# Engineering an antibody Fv against a TonB C-terminal domain-containing protein

The target is a TonB C-terminal domain-containing protein from Myxococcota.

Target sequence: MPSPKIALALGVLLSALASADASRAAAQEDGGFDRSAASSALSSVDLAKCKNPKAARGEGHVLVRFAPSGSASEAVVDKGPMVGTPVAKCIAGQYKKAKVPAFKGQPVQVGKTFHFD

Starting Fv, numbered sequentially along each chain: VH: DVQLQESGPSLVKPSQTLSLTCSVTGDSITKIPWSWIRKFPGNRLEYMGYVFSEGMTQYNPSLKSRISITRDTSKNQYYLDLNSVTTEDTATYYCANKSGDYWGQGTLVTVSA VL: DIVLTQSPATLSVTPGNSVSLSCRASQSVSSSLHWYQQKSHESPRLLIKFASTLNSGIPSRFSGSGSGTDFTLSINSVETEDFGMYFCQQDRSNGTTFGGGTKLEIK

Predicted starting complex, target first:
């Protein structure tokens, strides 16, 4: 086999390393993203400020989008009895404070199940 | 009152992209999550995915490589694009809000050569 | 995926009698289980949300119960307008799934 493939692999991250390498390269450009750190950050969010005797309660789910800076750029409560109520916005606001280590590539979306009393 | 209406082709050829529009009236699409659901022959229902008020999406994993749900807030519309369709994508397609309170009429899309 | 198994597949009933429809989840969905009605040539209609909460505008002859894995939709004194398909749907975690449906038909 000609040596140009070796030089290509060393000098340029091109499609000559096939779809598998392109897939891994895309994952590594997202792959500065630390999913373990995200899980820990979301588990540490304190919802106490949102407690209200009249608010909907129970198990919910939140979607959080992290920007490459590591900050949560968006958060939304997408499932559970809080959806469509004022407390859902409060809960989402607490999750929007979560931070992870900065990463490269596209924003990354993470989900978290929570219980709200 | 909120009303939804699906529009798009009723016939799509295999390997093409199926593109549908949901037009929403009576409220802004930016306020609540909006979904696409389909019903296959034989009465099986499948959630395809959602778009949220902030533009976030979540897709059924079985469709993840082929589906895109987008919106145009100035037209109060959201869209379904399903790539590389096969005859197994023949179904009635519905738009609805995520909580299921508002539904369109449904539109039958047939995938056939 | 969480599989929802509805039983029976078909239920024949004389109007005026009461019925119960079953939905069993392959793993716990807590209370994140919803019931829809779909009549021929119509869109699905949300009846019960979160296992037991009657949706606005739904007649009180409909009720839901259960949590975890076993859920029941009850219709007291079935009316002719109630015939059609009934689906359970869960959305507890990442996946949203529907049951295969129960057809309620006139006996």
């Amino acid at each position: 086999m000609p040596s140009p493939k070796i030089a290509l692999a060393l000098g340029v991250l091109l499609s000559a390393l096939a779809s598998a390498d392109a897939s891994r390269a895309a994952a590594q450009e997202d792959g500065g993203f630390d999913r373990s750190a995200a899980s820990s950050a979301l588990s540490s969010v304190d919802l106490a400020k949102c407690k209200n005797p009249k608010a909907a309660r129970g198990e919910g789910h939140v979607l959080v989008r992290f920007a490459p800076s590591g900050s949560a750029s968006e958060a939304v409560v997408d499932k559970g009895p809080m959806v469509g109520t004022p407390v859902a916005k409060c809960i989402a606001g607490q999750y929007k404070k979560a931070k992870v280590p900065a990463f490269k590539g596209q924003p990354v979306q993470v989900g978290k199940t929570f219980h709200f009393d | 009152d909120v009303q939804l209406q699906e529009s798009g082709p009723s016939l799509v050829k295999p390997s093409q992209t199926l593109s549908l529009t949901c037009s929403v009236t009576g409220d802004s699409i930016t306020k609540i999550p909006w979904s696409w659901i389909r019903k296959f022959p034989g009465n099986r229902l499948e959630y395809m995915g959602y778009v949220f008020s902030e533009g976030m999406t979540q897709y059924n994993p079985s469709l993840k490589s082929r589906i895109s749900i987008t919106r145009d807030t100035s037209k109060n519309q959201y869209y379904l694009d399903l790539n590389s369709v096969t005859t197994e994508d023949t179904a009635t397609y519905y738009c609805a809000n995520k909580s299921g309170d508002y539904w369109g009429q449904g539109t039958l899309v047939t995938v056939s050569a | 995926d969480i599989v929802l198994t509805q039983s029976p597949a078909t239920l024949s009933v004389t109007p005026g009698n009461s019925v119960s429809l079953s939905c069993r989840a392959s793993q716990s969905v807590s209370s994140s289980l919803h019931w829809y009605q779909q009549k021929s040539h119509e869109s699905p209609r949300l009846l019960i949300k979160f296992a037991s909460t009657l949706n606005s505008g739904i007649p009180s002859r409909f009720s839901g119960s259960g949590s975890g894995t076993d859920f029941t939709l009850s219709i007291n004194s079935v009316e002719t307008e109630d015939f059609g398909m009934y689906f359970c749907q869960q959305d507890r975690s990442n996946g949203t799934t529907f049951g295969g449906g129960t057809k309620l038909e006139i006996k």

No binding has been measured; the structures and outcomes here are all computed predictions.

## The light chain beside target K79 and G80

The first mutant carries light-chain S32->M, and the predicted consequence is strengthened binding. The starting design cannot be placed reliably on the target, so the serine's contacts are unknown. M32, in CDR-L1, rests against target E59, K79 and G80, and its long, flexible side chain plausibly reaches a surface that serine cannot. This mutant becomes the baseline.

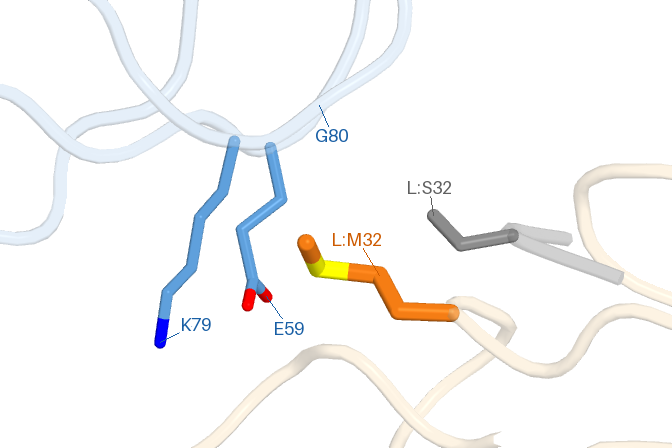
Light-chain S32->M beside target E59, K79 and G80, with the old side chain in gray, the new one in orange and target residues in blue. Each close-up shows one of several predicted models, with close polar atoms joined by dashes; a bond that most other predictions lack is treated as absent in the text.

## Heavy-chain CDR-H2 on the target's strands

In silico, the affinity of the heavy-chain Y50->I mutant declines sharply relative to the baseline. Y50 lies against target L63 and D78 and hydrogen-bonds to D78. Isoleucine is hydrophobic but has neither the ring nor the hydroxyl, which may explain why no dependable binding mode emerges. Tyrosine stays.

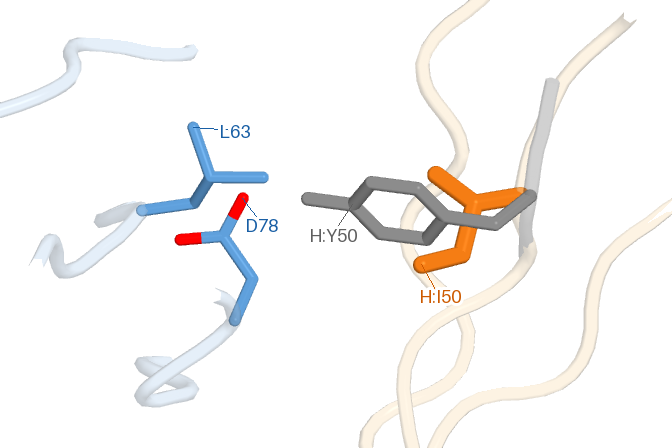
Heavy-chain Y50->I, overlaid on the baseline pose, with target L63 and D78.

For heavy-chain Y50->R, the result is a large loss of predicted binding. Arginine could in principle pair with target D78, yet the complex becomes uncertain and the substitution is dropped. Together, the two replacements suggest that neither hydrophobicity nor positive charge alone can stand in for a rigid ring bearing a hydrogen-bond donor.

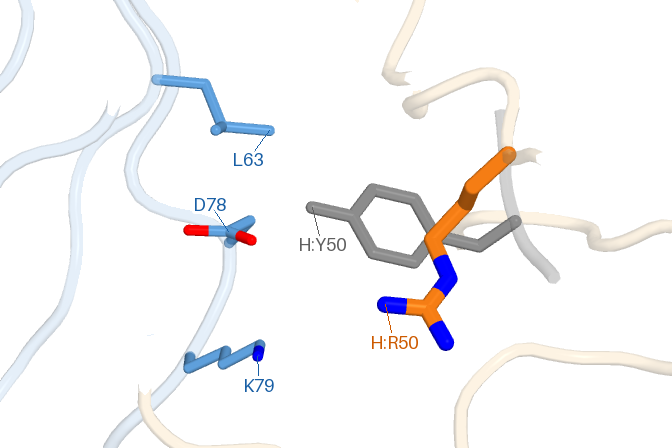
Heavy-chain Y50->R with target L63, D78 and K79.

As a result of heavy-chain S53->H/T57->Y, computed affinity decreases steeply. In the baseline, S53 hydrogen-bonds to target E74, and T57 makes a backbone hydrogen bond to target Q109. The mutant has no well-defined pose and is set aside. Bulky rings may fit poorly where small polar residues sit, but the two substitutions cannot be judged separately.

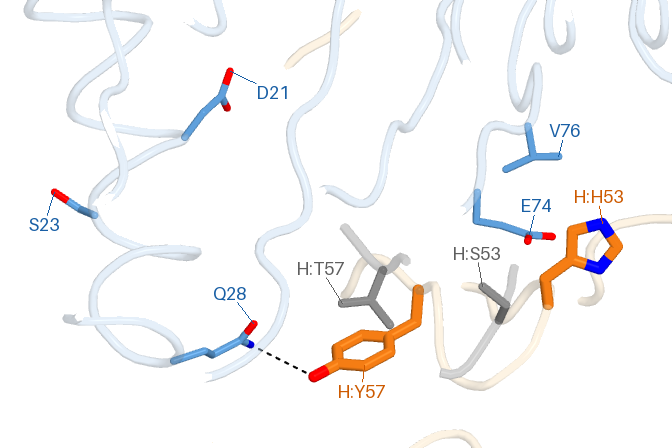
Heavy-chain S53->H/T57->Y with target D21, S23, Q28, E74 and V76.

The predicted consequence of heavy-chain M56->T/light-chain S93->D is greatly weakened binding. Heavy-chain M56 spreads across target L63, R65, E74 and V76, while light-chain S93, in CDR-L3, forms a backbone hydrogen bond to target K79. The mutant's placement is too uncertain to assign contacts. Short, branched threonine probably covers less of the strands, although the new aspartate could also contribute. Neither is kept.

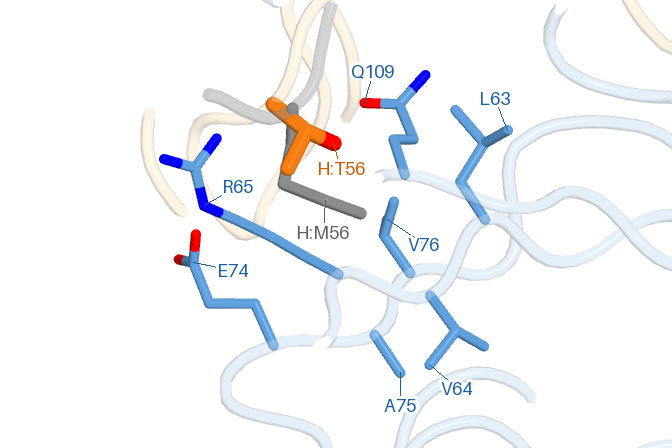
Heavy-chain M56->T, overlaid on the baseline pose, among target residues including L63, R65, E74 and V76.

With heavy-chain M56->S alone, modelled affinity falls far below the baseline. Again the Fv finds no reliable position, and this time a single substitution is responsible. Serine is small and polar, so the likely cause is the loss of methionine's broad packing over target L63, V76 and their neighbors. M56 remains.

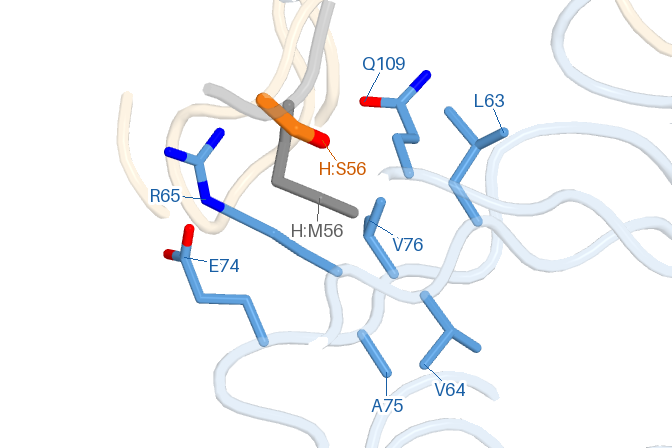
Heavy-chain M56->S, superimposed on the baseline pose, with target residues including L63, R65, E74 and V76.

## Both chains around target L63 and the D78 to P81 segment

For light-chain F50->Y, the result is parity with the baseline in predicted binding. Either ring at this CDR-L2 position sits against target loop residues G80 and P81. Tyrosine adds a hydrogen bond to the G80 backbone, and light-chain M32 gains contact with target G60. The new bond may only repay the cost of taking the hydroxyl out of water. The baseline retains phenylalanine.

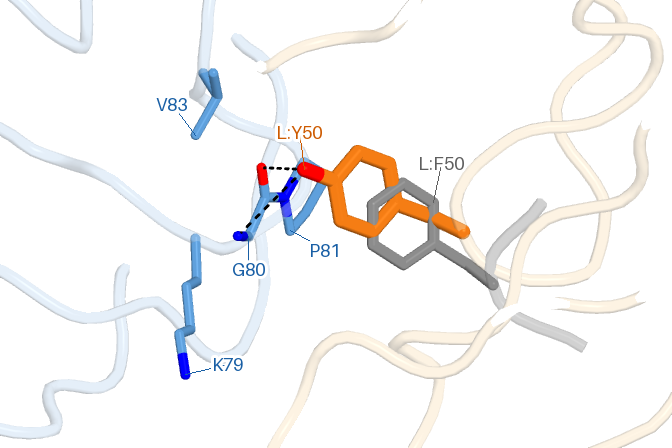
Light-chain F50->Y with target K79, G80, P81 and V83.

As a result of heavy-chain Q58->L/K98->R, predicted affinity decreases. Both original residues are marginal contacts in this baseline: Q58, in CDR-H2, grazes target L63, and K98, in CDR-H3, just reaches target D78 and K79. The mutant nevertheless lacks a trustworthy pose. Such light contacts do not explain the loss, and the pair is discarded.

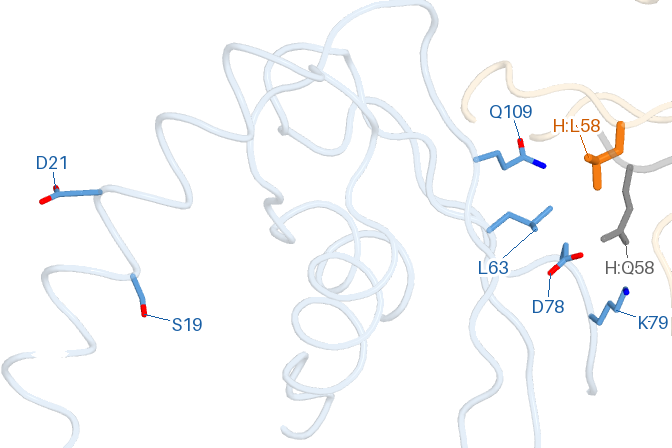
Heavy-chain Q58->L with target residues including L63, D78 and K79.

The computed consequence of heavy-chain Y50->R/T57->K is much weaker binding. The baseline contacts of Y50 with target L63 and D78, and of T57 with target Q109, give way to an uncertain arrangement. Since Y50->R is already very damaging alone, this shows only that lysine at position 57 fails to rescue it. The baseline is unchanged.

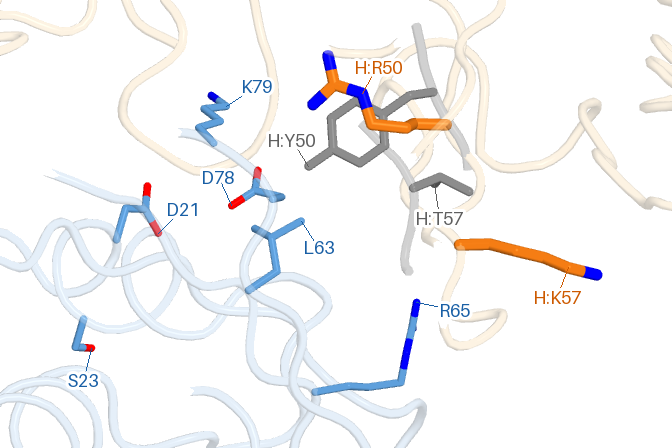
Heavy-chain Y50->R/T57->K with target residues including L63, R65, D78 and K79.

## Heavy-chain CDR-H2 beside target R65 and E74

In silico, the affinity of the heavy-chain G55->R mutant improves greatly over the baseline. Glycine offers only a backbone hydrogen bond to target R65. Arginine keeps that bond, lies against R65 and forms a salt bridge with target E74; elsewhere, light-chain S30 gains a hydrogen bond to target E59. These additions apparently outweigh the repulsion between the two neighboring arginines. This mutant is the new baseline.

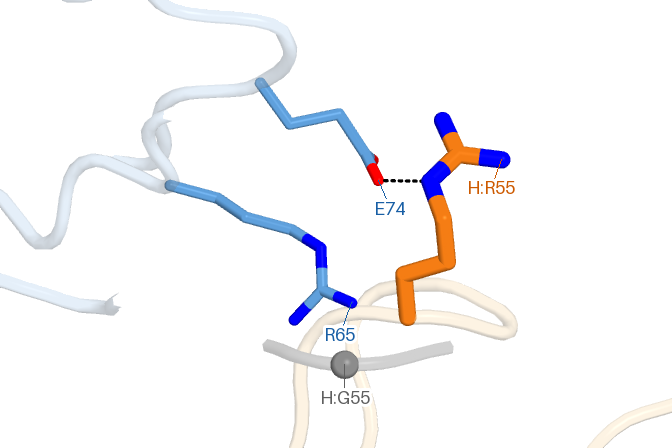
Heavy-chain G55->R with target R65 and E74.

## The target's G80 loop and adjoining strands

For light-chain F50->W, the result is a loss of predicted binding relative to the baseline. Tryptophan still contacts target G80 and P81, but light-chain M32 no longer meets G80. Given that tyrosine is tolerated here, the larger double ring may be enough to disturb neighboring packing. Phenylalanine is kept.

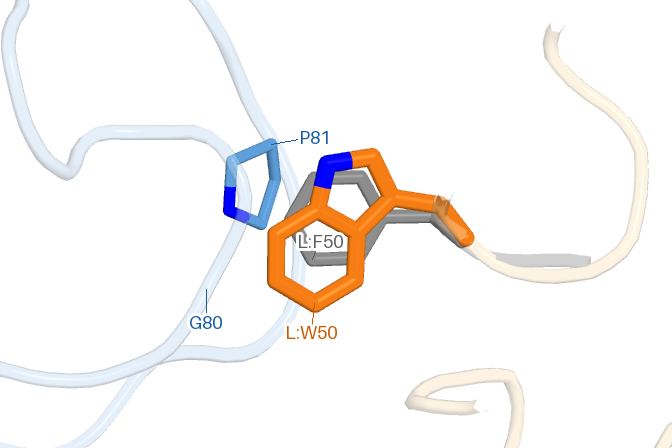
Light-chain F50->W with target G80 and P81.

With heavy-chain K98->R alone, predicted affinity holds. In the present baseline, K98 hydrogen-bonds to the backbone of target D78. Arginine preserves that bond and adds packing against target D78 and V83, but brings its charge close to target K79, so the effects may cancel. This casts suspicion on Q58->L in the earlier pair, although the baseline has changed since. Lysine stays.

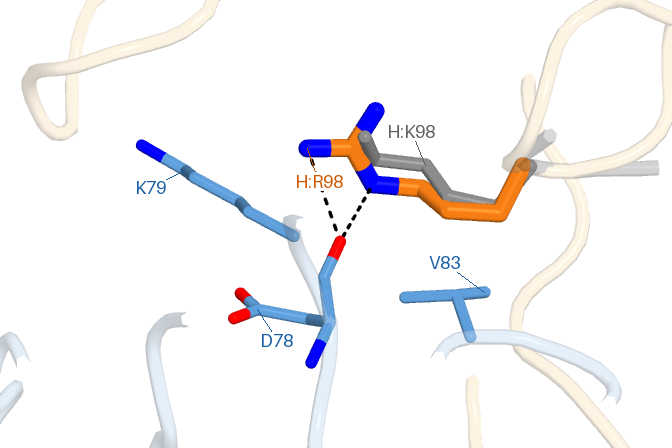
Heavy-chain K98->R with target D78, K79 and V83.

The predicted consequence of heavy-chain Q58->I/light-chain R92->D is severely weakened binding. Heavy-chain Q58 now rests on target L63, as does its replacement. Light-chain R92, in CDR-L3, forms a salt bridge with target E59, which aspartate gives up while making a backbone hydrogen bond to target K79. Heavy-chain P33 also loses target V76, and heavy-chain M56 loses target V64 and A75. The charge reversal is a plausible cause, but Q58->I may share the blame. Neither is carried forward.

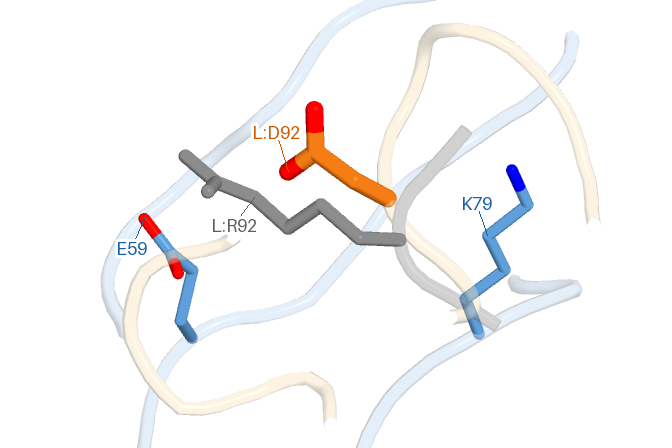
Light-chain R92->D with target E59 and K79.

## Heavy-chain position 55 and target R65

In silico, the affinity of the heavy-chain R55->D/M56->F mutant declines relative to the baseline. Aspartate loses the salt bridge to target E74 and the backbone bond to target R65, only brushing R65 and Q109, though heavy-chain E54 picks up a backbone bond to R65. F56 covers much the same patch as methionine, exchanging target V64 for Q109. The contacts point toward position 55 without isolating it, and the baseline stands.

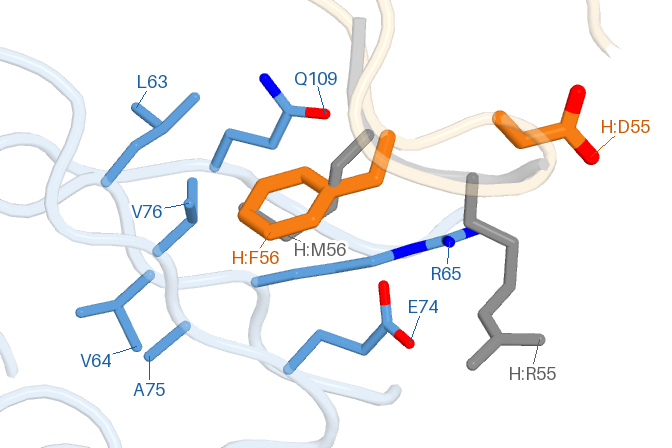
Heavy-chain R55->D/M56->F with target residues including L63, R65, E74, V76 and Q109.

For heavy-chain R55->S/light-chain F50->Y, the result is a loss of computed binding. Serine keeps the backbone bond and packing with target R65, but a hydrogen bond replaces the salt bridge to target E74. The light-chain tyrosine again bonds to the backbone of target G80, while heavy-chain P33 loses contact with target V76. Because F50->Y is neutral on an earlier baseline, serine is the likelier cause. Both are dropped.

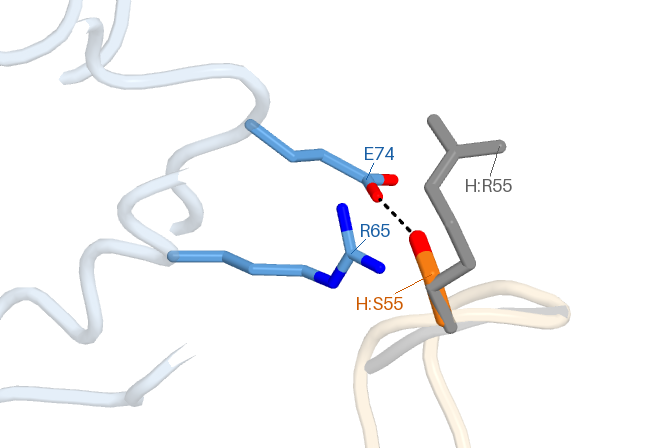
Heavy-chain R55->S with target R65 and E74.

As a result of heavy-chain I32->S/R55->Q, predicted affinity increases. Glutamine gives up the salt bridge to target E74, but retains the backbone bond and packing with target R65 and replaces the close approach of like charges with another hydrogen bond. Heavy-chain K98 also gains contact with target V83. Position 32, in CDR-H1, only skims target G84 before and after, so glutamine offers the readier explanation, although no mutant separates the two. Both substitutions are kept.

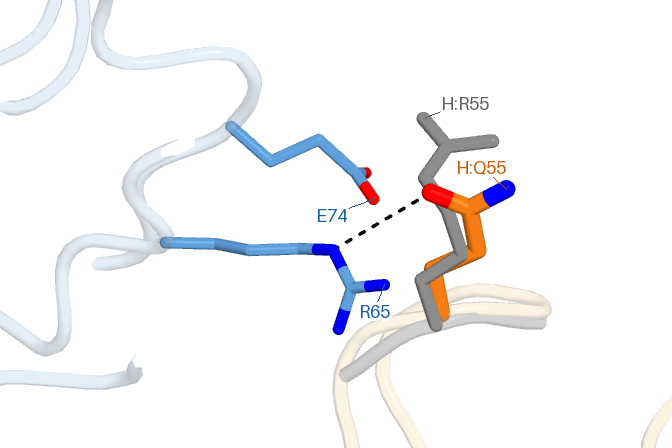
Heavy-chain R55->Q with target R65 and E74.

## The interface as a whole

The best design combines light-chain S32->M with heavy-chain I32->S/G55->Q. Its interface is modelled with confidence, and its predicted binding is far better than that of the starting Fv.

Final sequence: VH: DVQLQESGPSLVKPSQTLSLTCSVTGDSITKSPWSWIRKFPGNRLEYMGYVFSEQMTQYNPSLKSRISITRDTSKNQYYLDLNSVTTEDTATYYCANKSGDYWGQGTLVTVSA VL: DIVLTQSPATLSVTPGNSVSLSCRASQSVSSMLHWYQQKSHESPRLLIKFASTLNSGIPSRFSGSGSGTDFTLSINSVETEDFGMYFCQQDRSNGTTFGGGTKLEIK

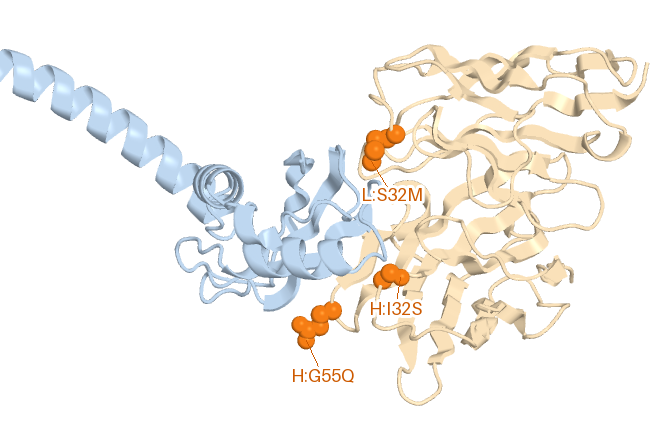
The final complex, with the target in pale blue, the binder in pale orange and side chains that differ from the start as orange spheres.

On the target's strands, the predictions favor an interface carried by heavy-chain CDR-H2: tyrosine at 50 to pack against and hydrogen-bond to target D78, and methionine at 56 to span the patch around target L63 and V76. Heavy-chain position 55 appears to prefer a long polar side chain against target R65, with arginine helpful and neutral glutamine present in the best design. On less direct evidence, heavy-chain S53 and T57 are best left small and polar, and Q58 unchanged. Heavy-chain 98 accepts lysine or arginine as a donor to the backbone of target D78.

In the light chain, the predictions favor methionine at 32 against target K79 and G80, a single aromatic ring at 50 against target G80 and P81, and probably a positive charge at 92 opposite target E59.

They disfavor isoleucine or arginine at heavy-chain 50, a short side chain at heavy-chain 56 and tryptophan at light-chain 50. The paired substitutions also caution against serine or aspartate at heavy-chain 55, branched hydrophobic residues at heavy-chain 58 and an acidic residue at light-chain 92.